# Side-chain swaps in a nanobody against a bacterial alpha/beta hydrolase

The target, a bacterial alpha/beta hydrolase: MNKVNSNHSVYVLVHGAWHGGWCWKKVKALLEPKGHMVYTPTLTGLGERSHLLTPKIDLSTHIEDIVSMLEYEDLYNVILVGHSYAGMVISGVAEKVANRISRLVYLDAFLPEDKKSIVDYLVIPSLNTIVSSKGDGWRIPFLGTLEDLGVRDRKDIDWVKVRVGDQPYKTFTETIDLTQRGSNIPGTFIQLSRFPWFVDAGERAKRMGFNYYQMLSGGHNAMISAPNETALSILQIP

The starting nanobody, numbered sequentially along its chain: EVQLVESGGGLVQAGGSLRLSCVASGIIVREYQLAWYRQPPGNERDWVATIKGDNTYYADSVKGRFTVSRDNAKNTLYLQMNSLEPEDTATYYCWDFGEFIWGQGTLVTVSS

Modelled complex:
């Protein structure tokens, strides 16, 4: 037996589109008392970093946010968790600094192929119209409802509603360059079966030999709506 | 204005078949990403099937029994349900998950 089953792991939990590190608050509170180091960075232009929101922010910006954090914090053996949009981010991070990452975890997230962007996987026919009419040509306002994402408790809805922000359009349109540098990192895909955005990613993860789990409660935003089950799923990663 | 209207629900005996339709207006079904969901009585909505371009995906509970297809000329999405079981009893919804547009639902009751 070795430390891999121990109480002391390093987790980096990367939030999805429109959110911020704040979305992990309940999960972080469940993991840290078990002796884990838990980082919940906020990507440039989102959450408490919304004052940095500019038209130049793209996927490469967010990848560098996490790469720089791993480097400046001197982190190794990281369990890197990406929710939703952040599947793009953690894949790009693994391409650049594979030697720092022990596990990749896709929590209901994009699992990108080389030279693809989010808009290659998620077709939103009104996207350009929404961005031009409501986003000044470069921001994507929050799409859909929190209830569609599984957040139904009124206190959670009120808490999330005031914290979501606009997503930089270029984070959805920039393609990712992958050369398989991160392909030796063990992957886990956690499918949230009530949200179909990522069923194709989940099927691809199975074909790639990822560990695959389904969470049957909590919906897409399970780190908010079902934090205990989400924390347990993260803790069970081999 | 985007609208999705489901039809074809009803009462069917276990082992039977039923075909649901989702007629779209204001979108082109060929170009859109659409899903079938169902809400069993007293439960939350569960994903059933997705059509995304030429690819189809199914929940494990319906794989092999249900088939999603589309008719581009009629701008209609179909769900063919075979070998129905009482646990398939639910209100079935069509969802445009790119635009976050739901249909009104159609009730399917499978009697034992």
């Amino acid at each position: 037996m070795n430390k891999v089953n121990s109480n002391h792991s390093v987790y980096v939990l990367v939030h999805g589109a429109w959110h911020g590190g704040w979305c992990w608050k309940k999960v972080k509170a469940l993991l840290e008392p078990k002796g884990h180091m838990v980082y919940t960075p906020t990507l440039t232009g989102l959450g408490e970093r919304s004052h940095l929101l500019t038209p130049k922010i793209d996927l490469s910006t967010h990848i560098e946010d996490i790469v720089s954090m791993l480097e400046y914090e001197d982190l190794y053996n990281v369990i890197l968790v990406g929710h939703s949009y952040a599947g793009m981010v953690i894949s790009g991070v693994a391409e650049k600094v594979a030697n720092r990452i022990s596990r990749l975890v896709y929590l209901d997230a994009f699992l990108p192929e080389d030279k693809k962007s989010i808009v290659d996987y998620l077709v939103i026919p009104s996207l350009n119209t929404i961005v031009s009419s409501k986003g000044d040509g470069w921001r994507i306002p929050f799409l859909g409802t929190l209830e569609d994402l599984g957040v139904r408790d009124r206190k959670d809805i009120d808490w999330v509603k005031v914290r979501v922000g606009d997503q930089p359009y270029k984070t959805f349109t920039e393609t990712i360059d992958l050369t398989q540098r991160g392909s030796n990192i063990p992957g886990t895909f956690i499918q949230l079966s009530r949200f179909p955005w990522f069923v194709d990613a989940g099927e691809r993860a199975k074909r790639m030999g990822f560990n695959y789990y389904q969470m049957l409660s909590g919906g897409h935003n399970a780190m908010i709506s079902a934090p205990n089950e989400t924390a347990l799923s993260i803790l069970q990663i081999p | 204005e985007v609208q999705l209207v489901e039809s074809g629900g009803g009462l069917v005996q276990a082992g039977g078949s039923l075909r649901l339709s989702c007629v779209a207006s204001g979108i082109i079904v060929r170009e859109y990403q659409l899903a079938w969901y169902r809400q069993p009585p007293g439960n939350e909505r569960d994903w059933v099937a997705t059509i995304k371009g030429d690819n189809t995906y199914y929940a494990d509970s319906v794989k092999g029994r249900f088939t999603v297809s589309r008719d581009n000329a009629k701008n209609t999405l179909y769900l063919q349900m075979n070998s129905l079981e009482p646990e398939d009893t639910a209100t079935y919804y069509c969802w445009d998950f790119g635009e976050f547009i739901w249909g009104q639902g159609t009730l399917v009751t499978v009697s034992s």

Every structure and binding outcome described here is a computed prediction, not a measurement.

## Phe97His

What happens when histidine replaces Phe97 in the binder's CDR3?

Predicted affinity falls, and the swap is dropped. Either ring rests against target Pro196 and Trp197, and the binder's backbone keeps its hydrogen bond to Trp197. Some nearby contacts shift, and the more polar histidine may suit this nonpolar stretch of loop less well.

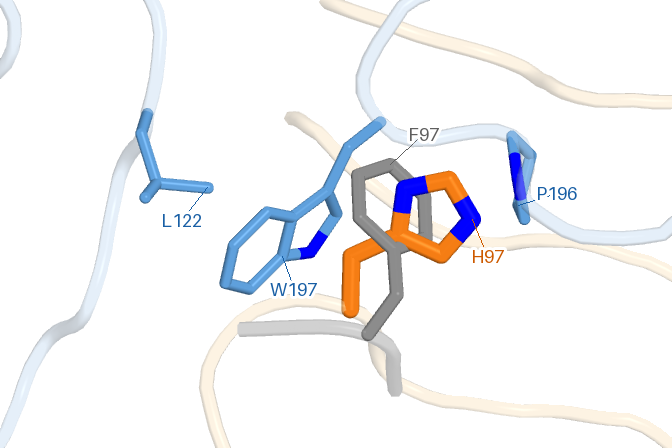
Phe97His, with the old side chain in gray, the new one in orange, and target Leu122, Pro196 and Trp197 in blue. The close-ups each come from a single predicted structure, whose polar contacts are dashed; the text follows the consensus of the predictions, so the two can differ.

## Glu31Val and Tyr32Asn

How do the neighboring CDR1 swaps Glu31Val and Tyr32Asn fare together?

The candidate is a better predicted binder and becomes the parent sequence, on which further swaps are made. Binder position 31 still only grazes target Val123, and Asn32 meets target Pro125 as the tyrosine does. These contacts do not explain the gain, and neither swap can be credited alone.

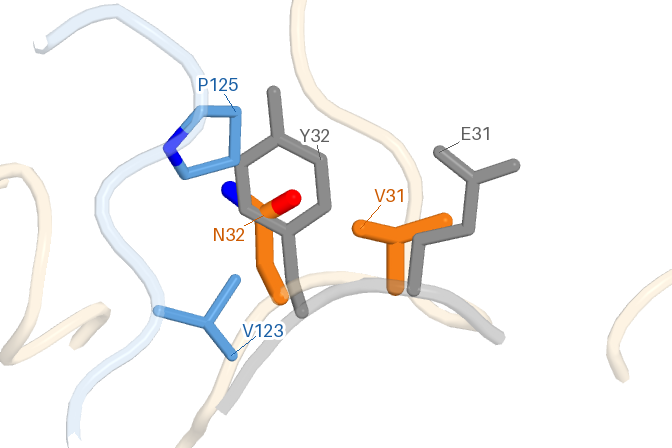
Glu31Val and Tyr32Asn beside target Val123 and Pro125.

## Thr50Val

What comes of trading a hydroxyl for a methyl with Thr50Val in CDR2?

The swap is expected to enhance affinity and is carried forward. Both side chains touch target Pro196 and Val199. Valine keeps threonine's branched shape but is wholly nonpolar, which probably suits these hydrocarbon neighbors better.

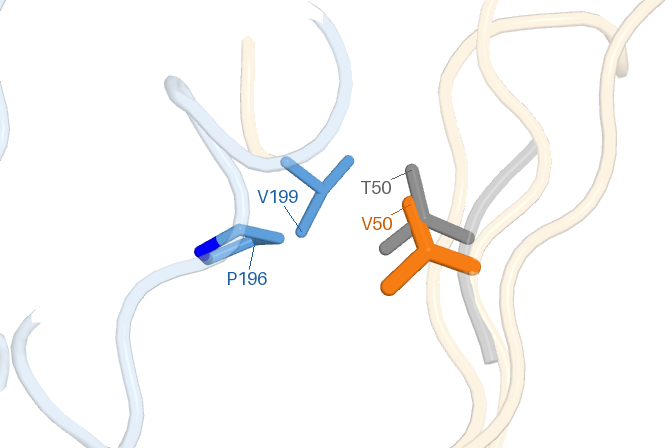
Thr50Val with target Pro196 and Val199.

## Tyr57Leu

How does the design respond to Tyr57Leu in CDR2?

Predicted affinity falls sharply, so tyrosine stays. Its ring lies along Val199, Asp200 and Glu203 on a target helix, whereas leucine reaches only Val199. The reduced coverage of the helix may account for the loss.

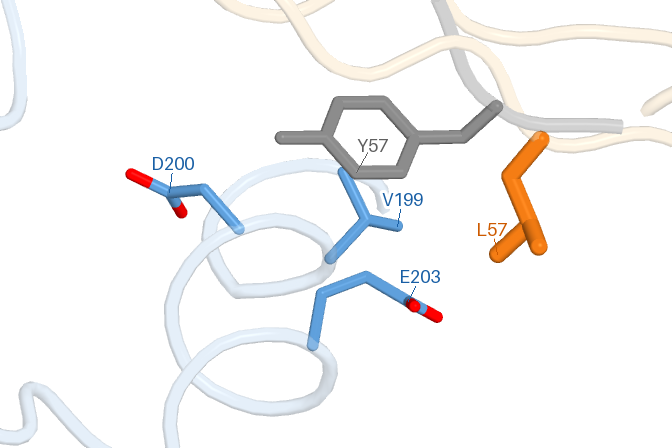
Tyr57Leu alongside target Val199, Asp200 and Glu203.

## Gly98Ala

What does Gly98Ala, which adds a methyl group to CDR3, do?

It is predicted to be tolerated, with about the same affinity, and the parent sequence stands. Glycine only skims target Val123 and Ile124, while alanine settles against Ile124. A methyl seems to fit here without adding much.

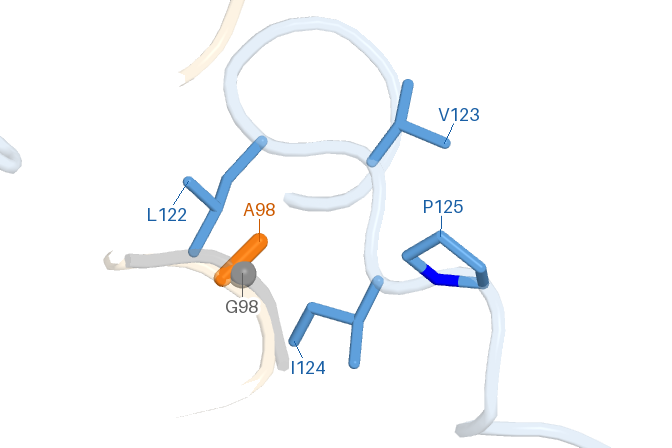
Gly98Ala near target Leu122, Val123, Ile124 and Pro125.

## Gln33Tyr

What follows when Gln33Tyr puts an aromatic ring in CDR1?

The candidate scores below the parent sequence and is set aside. Tyrosine touches target Leu122 and Val123 but lacks glutamine's hydrogen bond to the Val123 backbone. Extra nonpolar contact apparently does not make up for that bond.

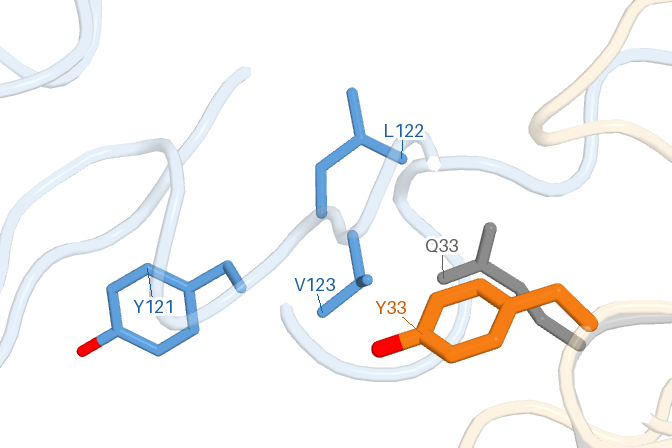
Gln33Tyr with target Tyr121, Leu122 and Val123.

## Gln33Met

What about Gln33Met, which stays closer to glutamine's size?

This swap is expected to reduce affinity and is not kept. Without the amide, the side chain loses its hydrogen bond to target Val123 and leans on target Trp197 instead. The bond from binder Phe97's backbone to Trp197 also disappears, suggesting that the disturbance spreads to CDR3.

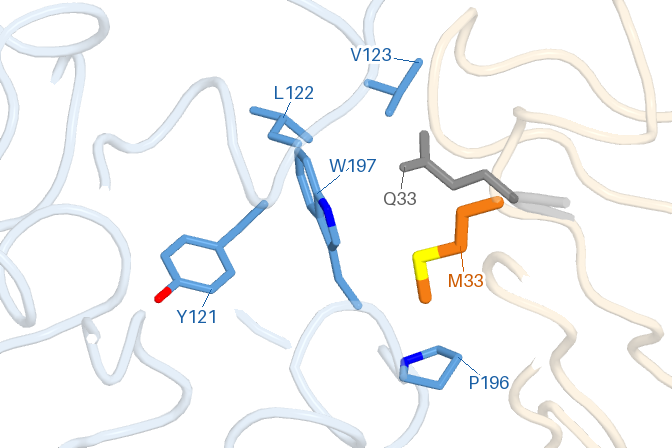
Gln33Met among target Tyr121, Leu122, Val123, Pro196 and Trp197.

## Gln33Leu and Phe97His

How does Gln33Leu in CDR1 combine with Phe97His in CDR3?

The pair makes a poorer predicted binder, and neither swap is retained. Both new side chains touch target Pro196 and Trp197, but the hydrogen bonds from binder position 33 to target Val123 and from binder position 97 to Trp197 are gone. Binder Asn32 gains bonds to the backbone of target Tyr121 and Val123, seemingly too little to compensate.

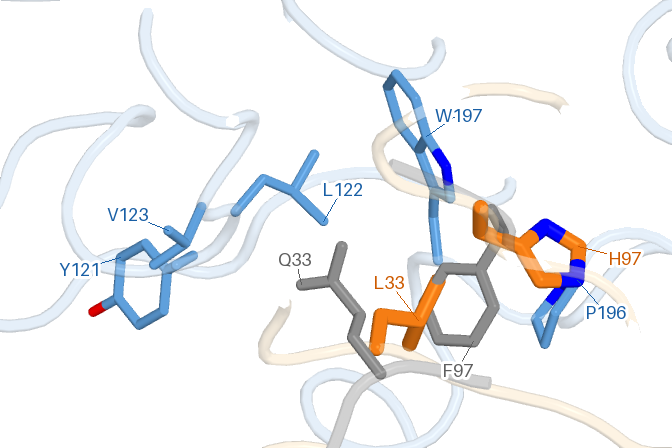
Gln33Leu and Phe97His with target Tyr121, Leu122, Val123, Pro196 and Trp197.

## Val50Leu

What is the effect of a longer nonpolar side chain in CDR2, through Val50Leu?

The swap is predicted to be damaging, and valine remains. Leucine touches target Pro196 and Val199 just as valine does, so the contacts offer no clear cause. Taken with the threonine result, this suggests a site that prefers a side chain both compact and nonpolar.

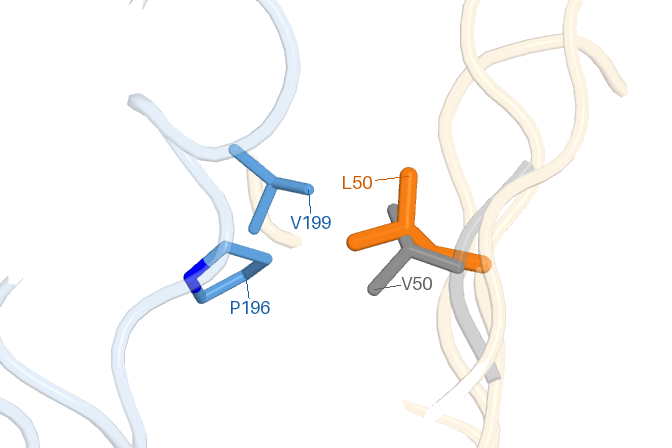
Val50Leu next to target Pro196 and Val199.

## Gln33Leu

What does Gln33Leu do on its own?

Predicted affinity falls, and the parent sequence keeps glutamine. Leucine contacts target Leu122 and Trp197 but cannot hydrogen-bond to the target's Val123 backbone. Binder Asn32 again picks up bonds to that loop, while binder Phe97 loses its bond to Trp197. Tyrosine, methionine and leucine all fall short at position 33, which points to glutamine's amide as the useful feature.

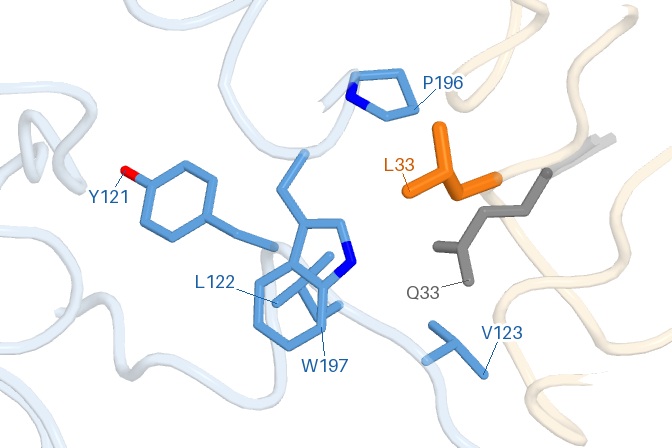
Gln33Leu among target Tyr121, Leu122, Val123, Pro196 and Trp197.

## Ile28Asp and Phe97Ile

Where do Ile28Asp in CDR1 and Phe97Ile in CDR3 leave the design?

Together they are predicted to be advantageous, and both enter the parent sequence. Binder position 28 has no lasting contact with the target in either form. Ile97 preserves the contacts with target Pro196 and Trp197 and the backbone hydrogen bond, and binder Tyr37 now touches Pro196. Isoleucine may fit this nonpolar patch well, but its effect cannot be separated from that of Asp28.

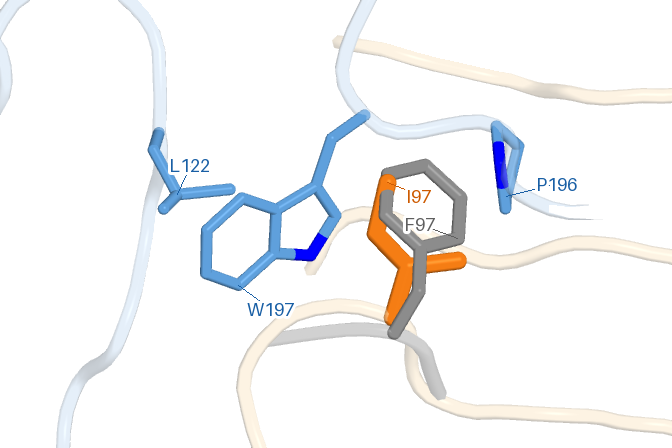
Phe97Ile with target Leu122, Pro196 and Trp197.

## Tyr57Trp and Ile97Val

What if Tyr57Trp enlarges a CDR2 ring while Ile97Val trims CDR3?

The candidate scores far below the parent sequence and is discarded. Val97 keeps isoleucine's contacts, while Trp57 touches target Val199 and Asp200 but misses Glu203. Binder Val50 also parts from Val199, and binder Gln33 loses its bond to target Val123. The bulkier ring may unsettle the interface, though neither swap is tested alone.

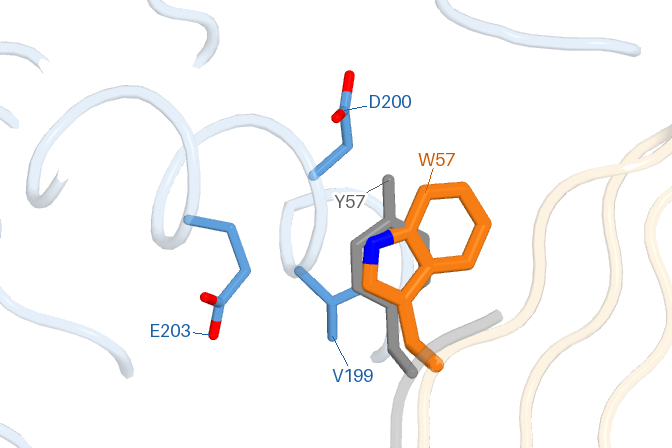
Tyr57Trp beside target Val199, Asp200 and Glu203.

## Tyr57Arg

How does a positive charge, introduced by Tyr57Arg, play out?

It is expected to reduce affinity, so it is left behind. Arginine still touches target Val199 and Glu203 and forms a salt bridge with Asp200, but it also sits near the target's positive Arg207. That repulsion, along with binder Tyr37 easing away from target Arg194 and Pro196, may outweigh the new attraction.

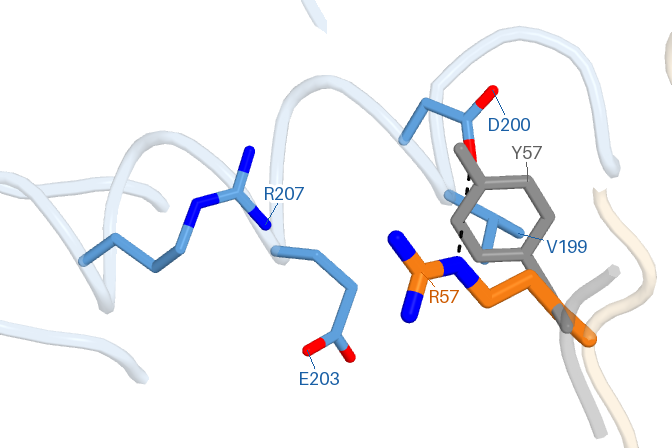
Tyr57Arg with target Val199, Asp200, Glu203 and Arg207.

## Tyr57Val and Glu99Leu

What results from pairing Tyr57Val in CDR2 with Glu99Leu in CDR3?

Predicted affinity is about unchanged, and the parent sequence is retained. Val57 reaches only Val199 on the target helix. Leu99 gives up glutamate's contact with target Pro125 and hydrogen bonds to Ser126, and lies against Ile124 instead. Binder Val31 gains contact with target Pro125, and binder Phe100 with target Leu149. New nonpolar contacts may offset the losses, but each swap's share is unknown.

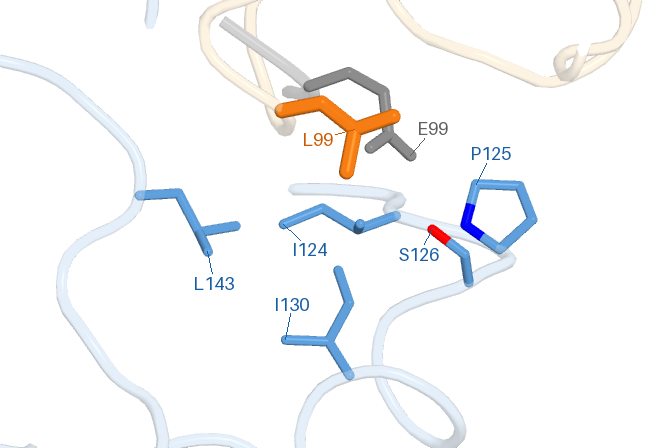
Glu99Leu near target Ile124, Pro125, Ser126, Ile130 and Leu143.

## Tyr57Glu

How does a negative charge fare in CDR2, with Tyr57Glu?

The candidate is a poorer predicted binder and goes no further. Glutamate forms a salt bridge with target Arg207, but loses target Val199 and lies close to the like-charged Glu203. Because this part of the target carries both charges, either sign seems to meet repulsion as well as attraction.

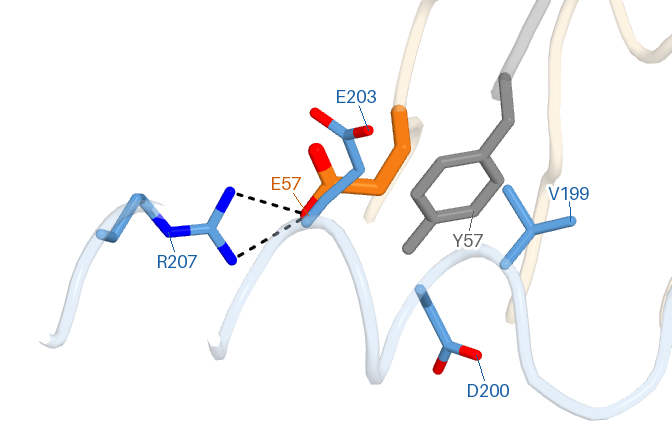
Tyr57Glu with target Val199, Asp200, Glu203 and Arg207.

## Ala35Leu and Gly98Ser

What happens when two small residues grow, with Ala35Leu in CDR1 and Gly98Ser in CDR3?

The pair is predicted to be highly damaging and is rejected. Leu35, like alanine, makes only glancing contact with target Pro196. Ser98 hydrogen-bonds to the backbone of target Val123, while binder Gln33 loses its own bond there and its contacts with target Leu122 and Val123. Serine may compete with Gln33, or leucine may crowd the binder's own residues.

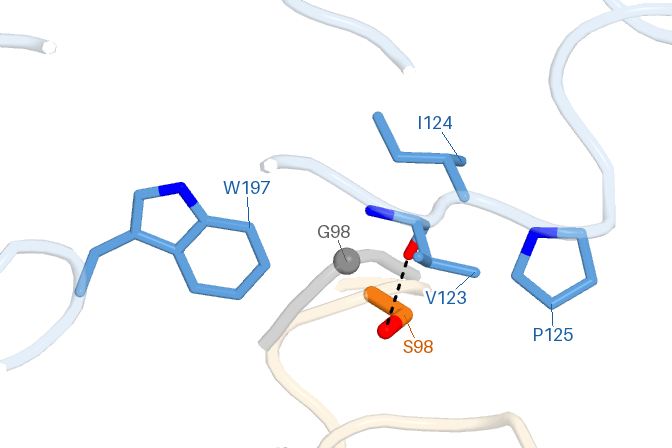
Gly98Ser beside target Val123, Ile124, Pro125 and Trp197.

## Tyr57Phe and Gly98Gln

What do Tyr57Phe in CDR2 and Gly98Gln in CDR3 do together?

Predicted affinity falls steeply, and neither is adopted. Phe57 retains tyrosine's contacts with the target helix. Gln98 extends across target Leu122, Val123 and Ile124, while binder Gln33 loses its Leu122 contact and its bond to Val123. Displacement of Gln33 is a plausible cause, though the missing tyrosine hydroxyl may also matter.

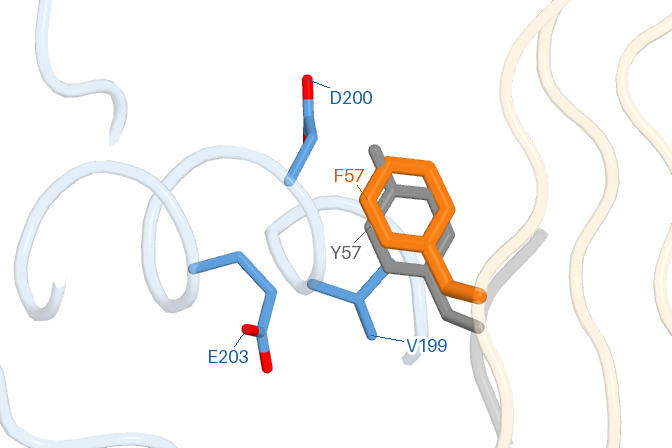
Tyr57Phe alongside target Val199, Asp200 and Glu203.

## The design with Ile28Asp, Glu31Val, Tyr32Asn, Thr50Val and Phe97Ile

The best candidate carries these five swaps. It is a far better predicted binder than the starting nanobody, and its interface is modelled with confidence.

Its sequence: EVQLVESGGGLVQAGGSLRLSCVASGIDVRVNQLAWYRQPPGNERDWVAVIKGDNTYYADSVKGRFTVSRDNAKNTLYLQMNSLEPEDTATYYCWDIGEFIWGQGTLVTVSS

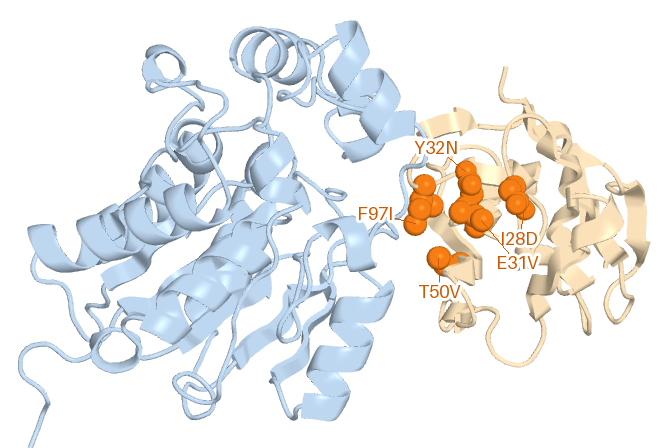
The whole final complex, with the target in pale blue, the binder in pale orange and the side chains that differ from the start as orange spheres.

## What does this target want from a binder?

The predictions favor nonpolar cover over target Phe195, Pro196, Trp197 and Val199. The binder supplies it with a compact valine at position 50, a hydrophobic residue such as isoleucine at 97, and the aromatic Tyr37, Trp47, Trp95 and Phe100, which are never varied. At binder position 57, tyrosine spans the target helix, and no lone replacement tried matches it.

Around that patch, the models favor glutamine at binder position 33, hydrogen-bonded to the backbone of target Tyr121 and Val123, with glycine or alanine at 98 apparently leaving it room. Binder Glu44 forms salt bridges with target Arg152 and Arg194, and binder Lys52 with target Asp200, though their worth is untested. Binder Glu99 bonds to target Ser126 but may be replaceable. Asp28, Val31, Asn32 and Ile97 in the binder are supported only as members of pairs.

The predictions disfavor tyrosine, methionine or leucine at binder position 33, threonine or leucine at 50, histidine at 97, and leucine or either charge at 57. Paired swaps also advise caution with tryptophan at 57 and with serine or glutamine at 98. On this surface, a new salt bridge or hydrogen bond is not expected to help when it comes at the cost of contacts already in place.